Biochemist: The target is an amino-acid N-acetyltransferase from Sphingomonadales: MIASLLNAESLSDLTAELAAAGLPTSDLAEPDRRFFRFEDVAGIIGYGGIEGDGPDRLLRSLVVKPERRGAGLGAAILGAIEQAATDNGVAALYLLTTTAEPFFRRHGYKTAERANAPAAIARSAEFRTLCLASAALLSKRIA

The starting design is a 77-residue minibinder: SEELKKELEKLQYFQQAQFNLPLLPDEFDNEEIKKLFDDFLKELKEIEKIEDEDEKLKKKIELYKKFFKEFEEILNN

Here is the predicted structure of the unmutated complex.
Amino acid sequence: MIASLLNAESLSDLTAELAAAGLPTSDLAEPDRRFFRFEDVAGIIGYGGIEGDGPDRLLRSLVVKPERRGAGLGAAILGAIEQAATDNGVAALYLLTTTAEPFFRRHGYKTAERANAPAAIARSAEFRTLCLASAALLSKRIA
Amino acid sequence: SEELKKELEKLQYFQQAQFNLPLLPDEFDNEEIKKLFDDFLKELKEIEKIEDEDEKLKKKIELYKKFFKEFEEILNN
Repeated sequence: MIASLLNAESLSDLTAELAAAGLPTSDLAEPDRRFFRFEDVAGIIGYGGIEGDGPDRLLRSLVVKPERRGAGLGAAILGAIEQAATDNGVAALYLLTTTAEPFFRRHGYKTAERANAPAAIARSAEFRTLCLASAALLSKRIA
Repeated sequence: SEELKKELEKLQYFQQAQFNLPLLPDEFDNEEIKKLFDDFLKELKEIEKIEDEDEKLKKKIELYKKFFKEFEEILNN
């Protein structure tokens, strides 16, 4: 599996894929975002991103292309974006989830207290929108 | 209107938290959830064809709320 960092010119493909999946697209061009395209021998699998500029980053915008769903590629994408994040100097990944907590826990993620969230995570629009909501905050130390 | 855009944005972040990885079929090997999500995407595509921006935003908001309610019902069964 190959992870490729998207540049500003490639964001249109990501935007279209996220929009088609009903996911947020309004902030993709803002600073402190890095988005990756994931590919295997059969072609593009999907996309994922990290938000922030320090050792703690928010994992976000994961999407699998419709024609690649159902093939068990989620664990592989998660592993690939964790490696890409490590290569980009990330020490810990954070995420918000309502329904996928068991999946992330099987991959080494643990509950993080919202009150103790790093500033980079607490400033994010996703965290602030979902603050005190039903979503769990999870984290994994990757370096 | 800006109020409608902000409400839709909140629902989209909630969707992201529900489906950041639920688009990964091994984690949702549930035919009811797959069907529900497929129908949501089909309806969303039809709503994008609406020319009046405020009507489009209102219809999207209704669609997201319907989806979250039905999804929760499946999980509680």

How does it sit?

Structural biologist: Its first helix lies across target P24 and the target helix bearing E126, reaching target T97 to T99. Its second helix meets target L62, R69, F103 and F104, while the third and fourth touch target A21, G22 and T99. All structures and outcomes here are computed, not measured in an assay.

Biochemist: Binder L21 rests against target L62, F103 and F104. Is L21W tolerated without loss of predicted affinity?

Structural biologist: Yes, it is about unchanged, and the start remains the running best. The tryptophan makes no lasting contact, but binder L23 takes over both phenylalanines, which may compensate.

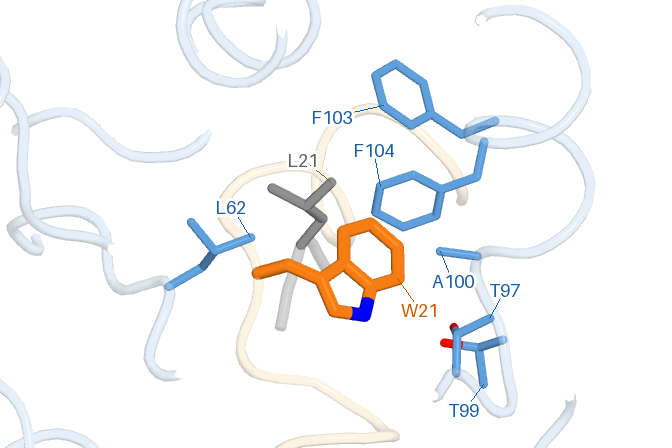
L21W near target L62, F103 and F104, with the old side chain gray, the new one orange and target residues blue. Dashes in these pictures mark polar contacts in a single prediction; only those that persist from model to model count as bonds in the text.

Biochemist: In helix 1, binder Y13 covers target P24, A125, E126 and T129, while binder A17's backbone hydrogen-bonds to target T97 and T98. Is Y13H with A17L predicted to bind worse than the running best?

Structural biologist: Yes, worse. Histidine hydrogen-bonds to target E126 and leucine reaches target L96, but packing against target T129 and L130 is lost. That loss may outweigh the gains, though neither substitution can be singled out.

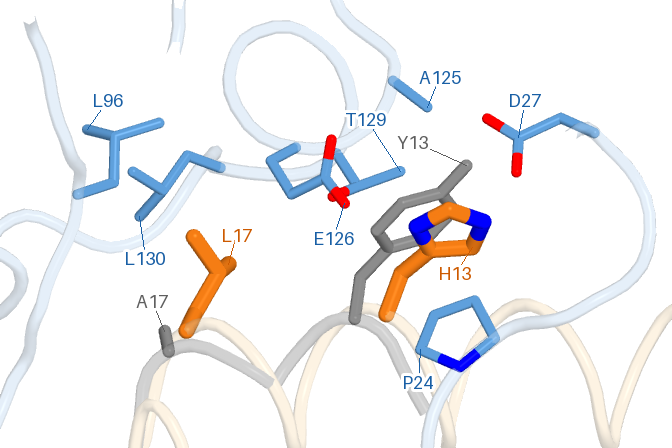
Y13H and A17L near target P24, L96, E126 and T129.

Biochemist: Take Y13N alone, at that same patch. What is the predicted binding consequence?

Structural biologist: Decline. Asparagine retains target P24 and T129 but lets go of A125 and E126. Spanning this patch probably takes tyrosine's larger ring.

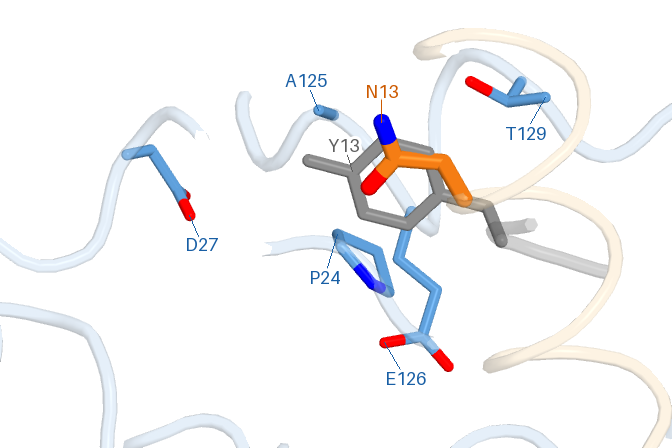
Y13N near target P24, A125, E126 and T129.

Biochemist: Binder Q16 touches target L23 and P24 and hydrogen-bonds to target E126 and the S61 backbone. Binder Q18 meets target T98 and T99. Q16V with Q18R: keep or toss?

Structural biologist: Toss; predicted binding worsens. The binder cannot be placed reliably, so new contacts are unknown. Valine cannot make glutamine's side-chain hydrogen bonds, a plausible cause, but the arginine may contribute.

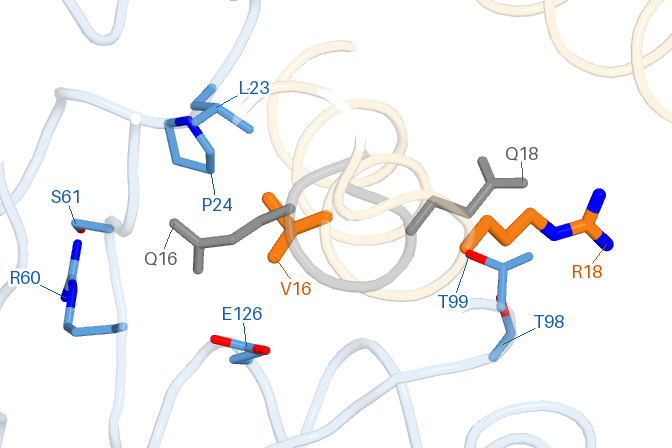
Q16V and Q18R near target S61, T98, T99 and E126.

Biochemist: Binder Q12 leans on target P24, and binder P22 has no consistent partner. Suppose Q12F and P22L were present. Would this be a poorer binder?

Structural biologist: Yes, it is predicted to be poorer. Its position on the target is uncertain, leaving no contacts to explain why.

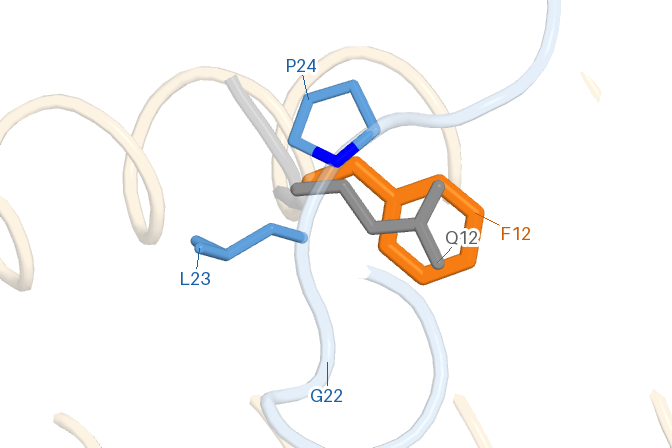
Q12F near target G22, L23 and P24.

Biochemist: Binder Q16 bridges target S61 and E126, while binder L44 grazes target A19, A20 and G22. Is Q16Y with L44M tolerated?

Structural biologist: No, predicted affinity falls sharply, and no dependable arrangement emerges. Tyrosine may be too bulky for the glutamine's polar site, although the methionine's share is unresolved.

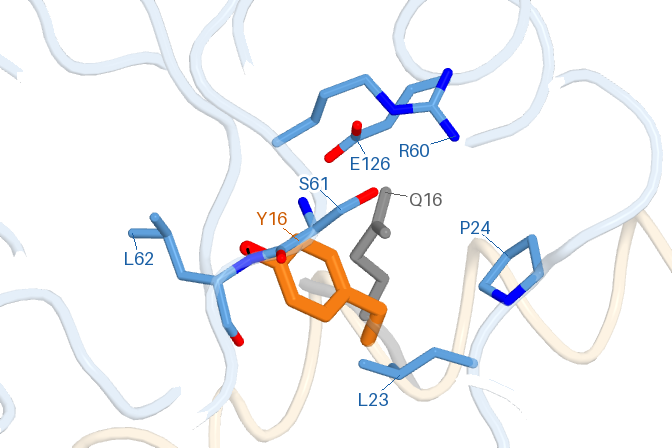
Q16Y near target P24, S61 and E126.

Biochemist: Binder P25, in helix 2, has no regular contact, and binder F37, in helix 3, brushes target R69. Is P25Y with F37Y worse at binding than the running best?

Structural biologist: No, it is predicted to be better, and both carry forward. Binder Y25 lies against target R69, and binder Y37 hydrogen-bonds to the target A21 backbone. Aromatic rings suit arginine, and the hydroxyl added at 37 supplies a donor, so either could help.

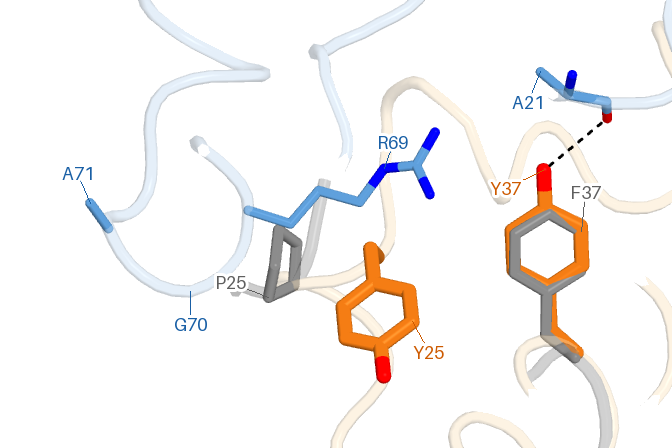
P25Y and F37Y near target A21 and R69.

Biochemist: Binder F14 touches target L130, and binder Y64 both packs against target G22 and bonds to its backbone. A verdict on the predicted effect of F14K with Y64R?

Structural biologist: Decline. Lysine still reaches target L130, and arginine keeps the hydrogen bond but loses the packing. Flexible, charged chains may cover these nonpolar spots less well than rings.

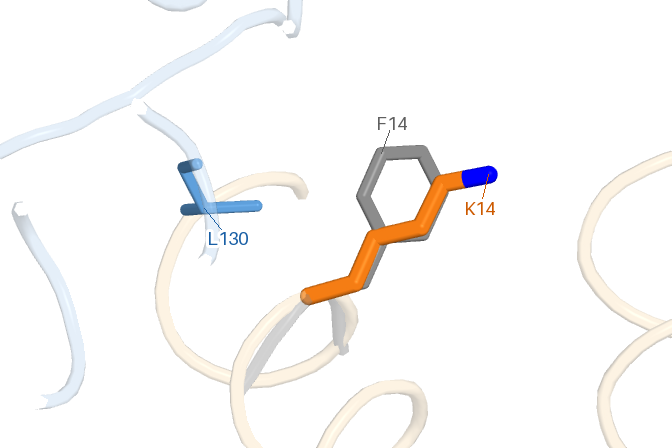
F14K beside target L130.

Biochemist: Binder E9 hydrogen-bonds to target S26. E9Q: keep or toss?

Structural biologist: Either; modelled binding is essentially unaffected, so the running best stands. Glutamine makes the same bond, suggesting that it needs no charge.

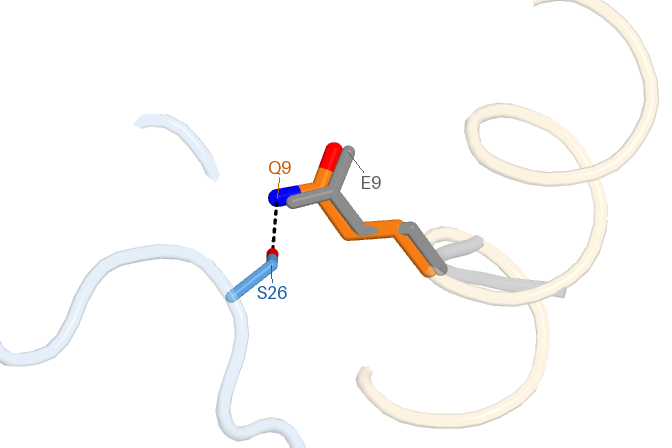
E9Q beside target S26.

Biochemist: Binder D26 hydrogen-bonds to the backbone of target G70, A71 and G72, and binder Y37 to that of target A21. Would D26R with Y37Q make a poorer binder?

Structural biologist: Yes, according to the prediction. Arginine merely rests against target G70, and glutamine finds no stable partner. The lost backbone bonds at either site could account for it.

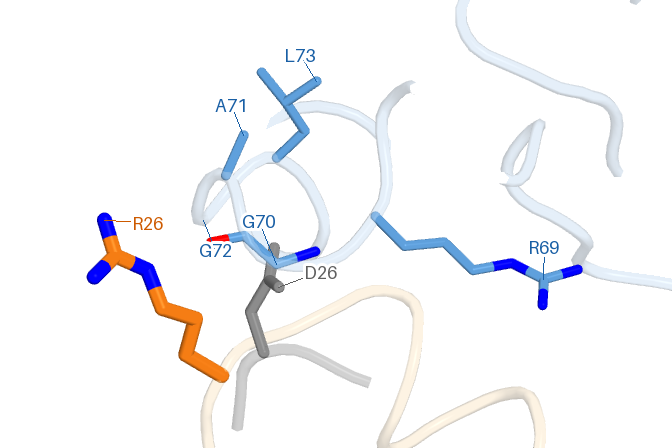
D26R near target G70, A71 and G72.

Biochemist: Q16T with Y37K changes the binder's partners for target S61, E126 and A21. Is that tolerated?

Structural biologist: No, much predicted affinity is lost, and the placement is unreliable. Threonine may be too short to bridge as glutamine does, but the lysine could also be responsible.

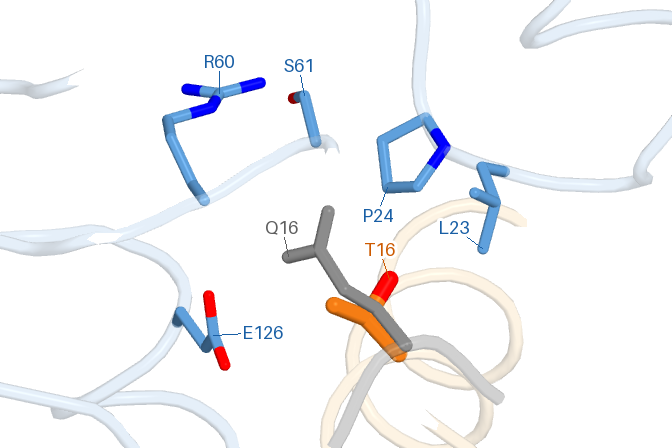
Q16T near target P24, S61 and E126.

Biochemist: In helix 3, binder F40 skims target G22, and binder L44 skims target A19, A20 and G22. Is F40H with L44M expected to bind worse?

Structural biologist: Yes, worse. Neither new residue holds a contact, and binder Y13 loses target T129. The originals may support the binder's own packing, since their light target contacts explain little.

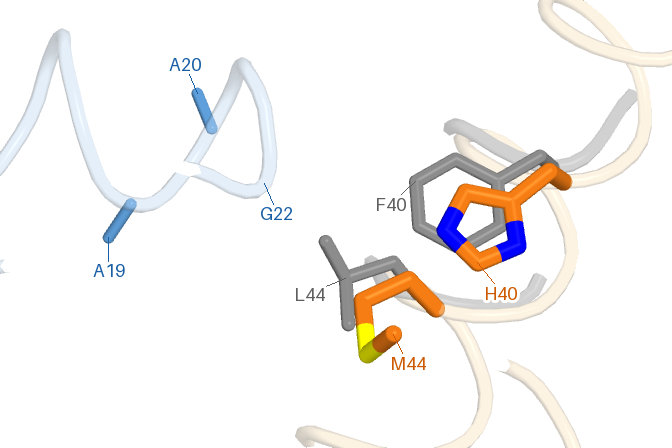
F40H and L44M near target A19, A20 and G22.

Biochemist: Binder L75, in helix 4, only just reaches target T99. What is the predicted effect of L75E?

Structural biologist: None. The running best stays. Glutamate's contact is equally faint, so this position probably contributes little to the interface.

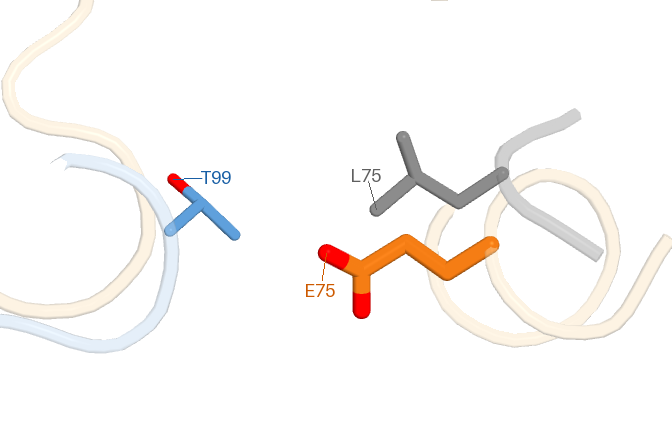
L75E beside target T99.

Biochemist: Binder F28, in a loop, also grazes target T99. Keep or toss F28I?

Structural biologist: Keep; predicted binding improves, making this the running best. Isoleucine has no persistent target contact, but binder A17 and Q18 gain hydrogen bonds to target T98, and binder F19 meets target T99. The benefit seems indirect, perhaps from letting that stretch settle.

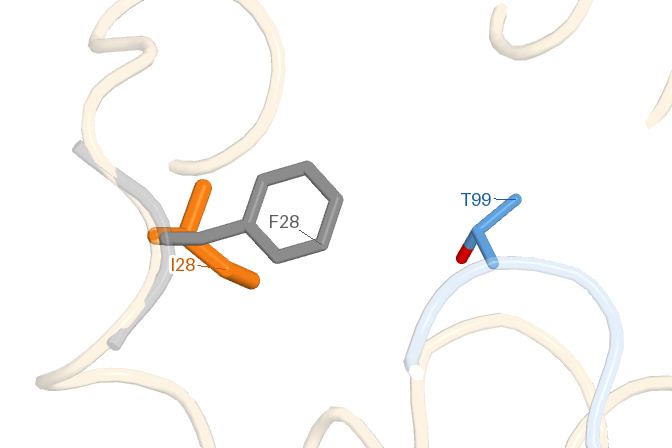
F28I near target T99.

Biochemist: Binder E27 sits against target F103. Suppose it became E27Y. Would binding be poorer?

Structural biologist: No, it is predicted to be about as good, and the substitution is not carried forward. Tyrosine keeps target F103, touches target G72 and G74, and bonds to the target backbone at G72 and A75. The contacts don't explain why this brings no gain.

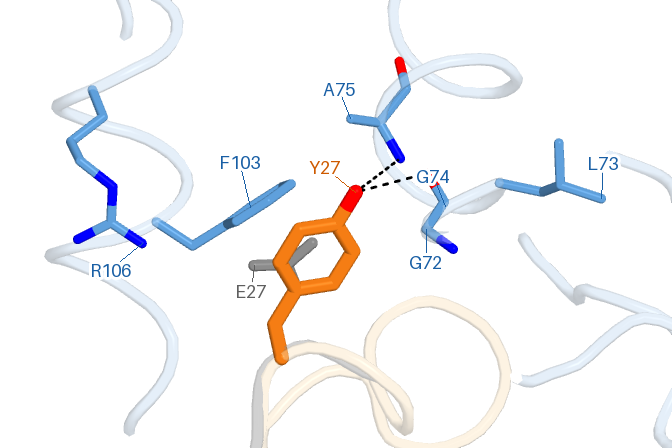
E27Y near target G72, G74, A75 and F103.

Biochemist: Binder Y25 lies on target R69, and binder L44 lightly meets target A19, A20 and G22. Is Y25V with L44F tolerated?

Structural biologist: No, computed affinity drops steeply. Valine still touches target R69 and phenylalanine meets target G22, but binder D38 loses its salt bridge to target R69, and the recently gained bonds to target T98 disappear. Less bulk at one site or more at the other may shift the binder.

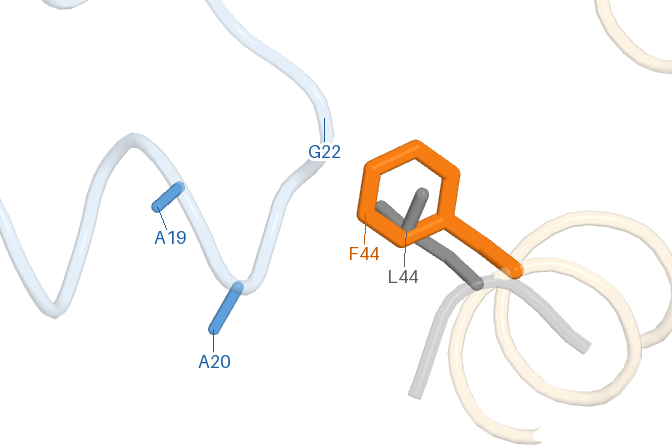
L44F near target A19, A20 and G22.

Biochemist: Binder E9 bonds to target S26, and binder Q15 brushes target A21 and G22. Is E9D with Q15L worse than the running best?

Structural biologist: No, predicted binding is better, and both are retained. Aspartate keeps the bond, leucine additionally grazes target L23, and binder Q18 gains packing with target T98. A shorter acid or a more hydrophobic edge might help, but these small changes don't settle it.

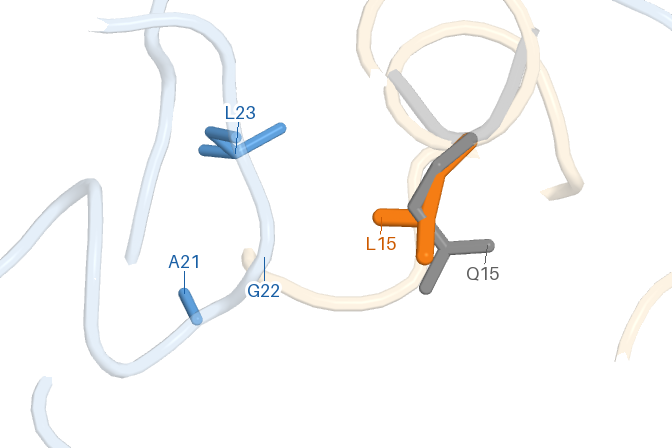
Q15L near target A21, G22 and L23.

Biochemist: Binder D26 nestles against target R69, G70 and G72, bonding to the target backbone from G70 to G72. A verdict on the predicted effect of D26S?

Structural biologist: Decline. Serine touches target G70 but bonds only to target G72. A carboxylate probably suits this loop's backbone NH groups better than serine or the earlier arginine.

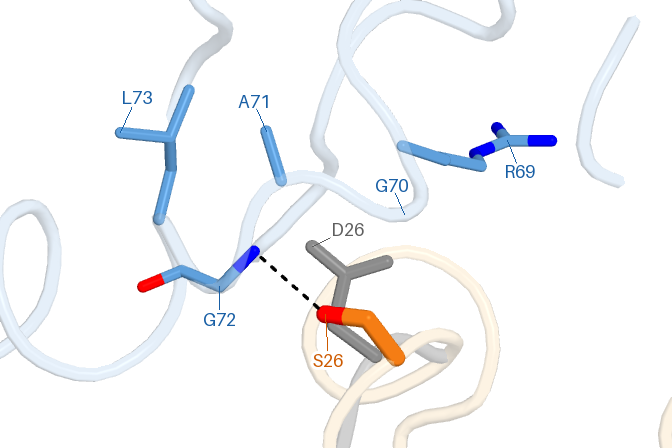
D26S near target R69, G70, A71 and G72.

Biochemist: Binder N20, in the loop after helix 1, now hydrogen-bonds to target T97 and touches target F104. Would N20H make a poorer binder?

Structural biologist: No, a better one by prediction, so it is kept. Histidine retains target F104 and bonds to the target L96 backbone, while binder A17 and Q18 trade some contacts with target T98 for others with target L96 and T97. A polar ring may suit a site offering both backbone and an aromatic neighbor.

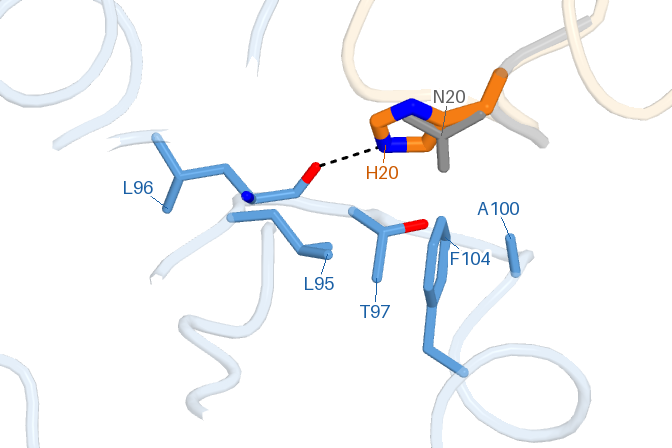
N20H near target L96, T97 and F104.

Biochemist: Which design is best overall?

Structural biologist: The one carrying E9D, Q15L, N20H, P25Y, F28I and F37Y, predicted to bind far better than the start: SEELKKELDKLQYFLQAQFHLPLLYDEIDNEEIKKLYDDFLKELKEIEKIEDEDEKLKKKIELYKKFFKEFEEILNN

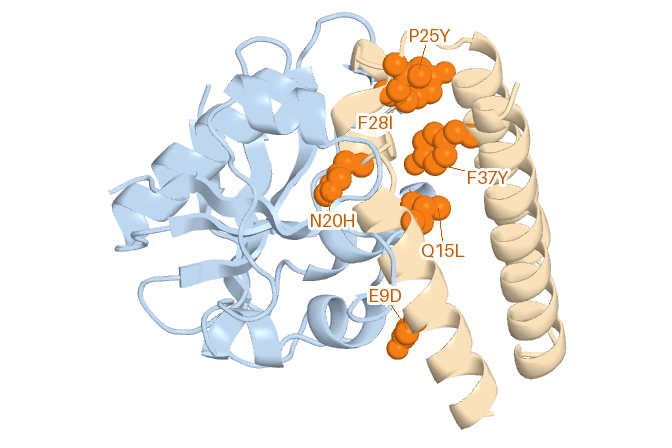
The final complex, with the target pale blue, the binder pale orange and side chains that differ from the start as orange spheres.

Biochemist: What does this target want from a binder?

Structural biologist: The predictions favor hydrogen bonds to its exposed backbone, flanked by aromatic and hydrophobic packing. Single substitutions support tyrosine at binder position 13 across target P24 and E126, histidine at 20 beside target L96 and F104, aspartate at 26 for the target's G70 loop, and isoleucine at 28, apparently in a supporting role. In the final model, binder P22, L23 and L24 also cover hydrophobic target residues, including V63, L62 and F103.

Paired substitutions suggest, less firmly, glutamine at binder position 16 to bridge target S61 and E126, tyrosines at 25 and 37 for target R69 and A21, aspartate at 9 with leucine at 15, and rings at 14 and 64. The predictions argue against shrinking binder Y13 or removing binder D26's carboxylate, and more tentatively against replacing binder Q16 or L44. Extra contacts alone, as with E27Y, need not improve predicted binding.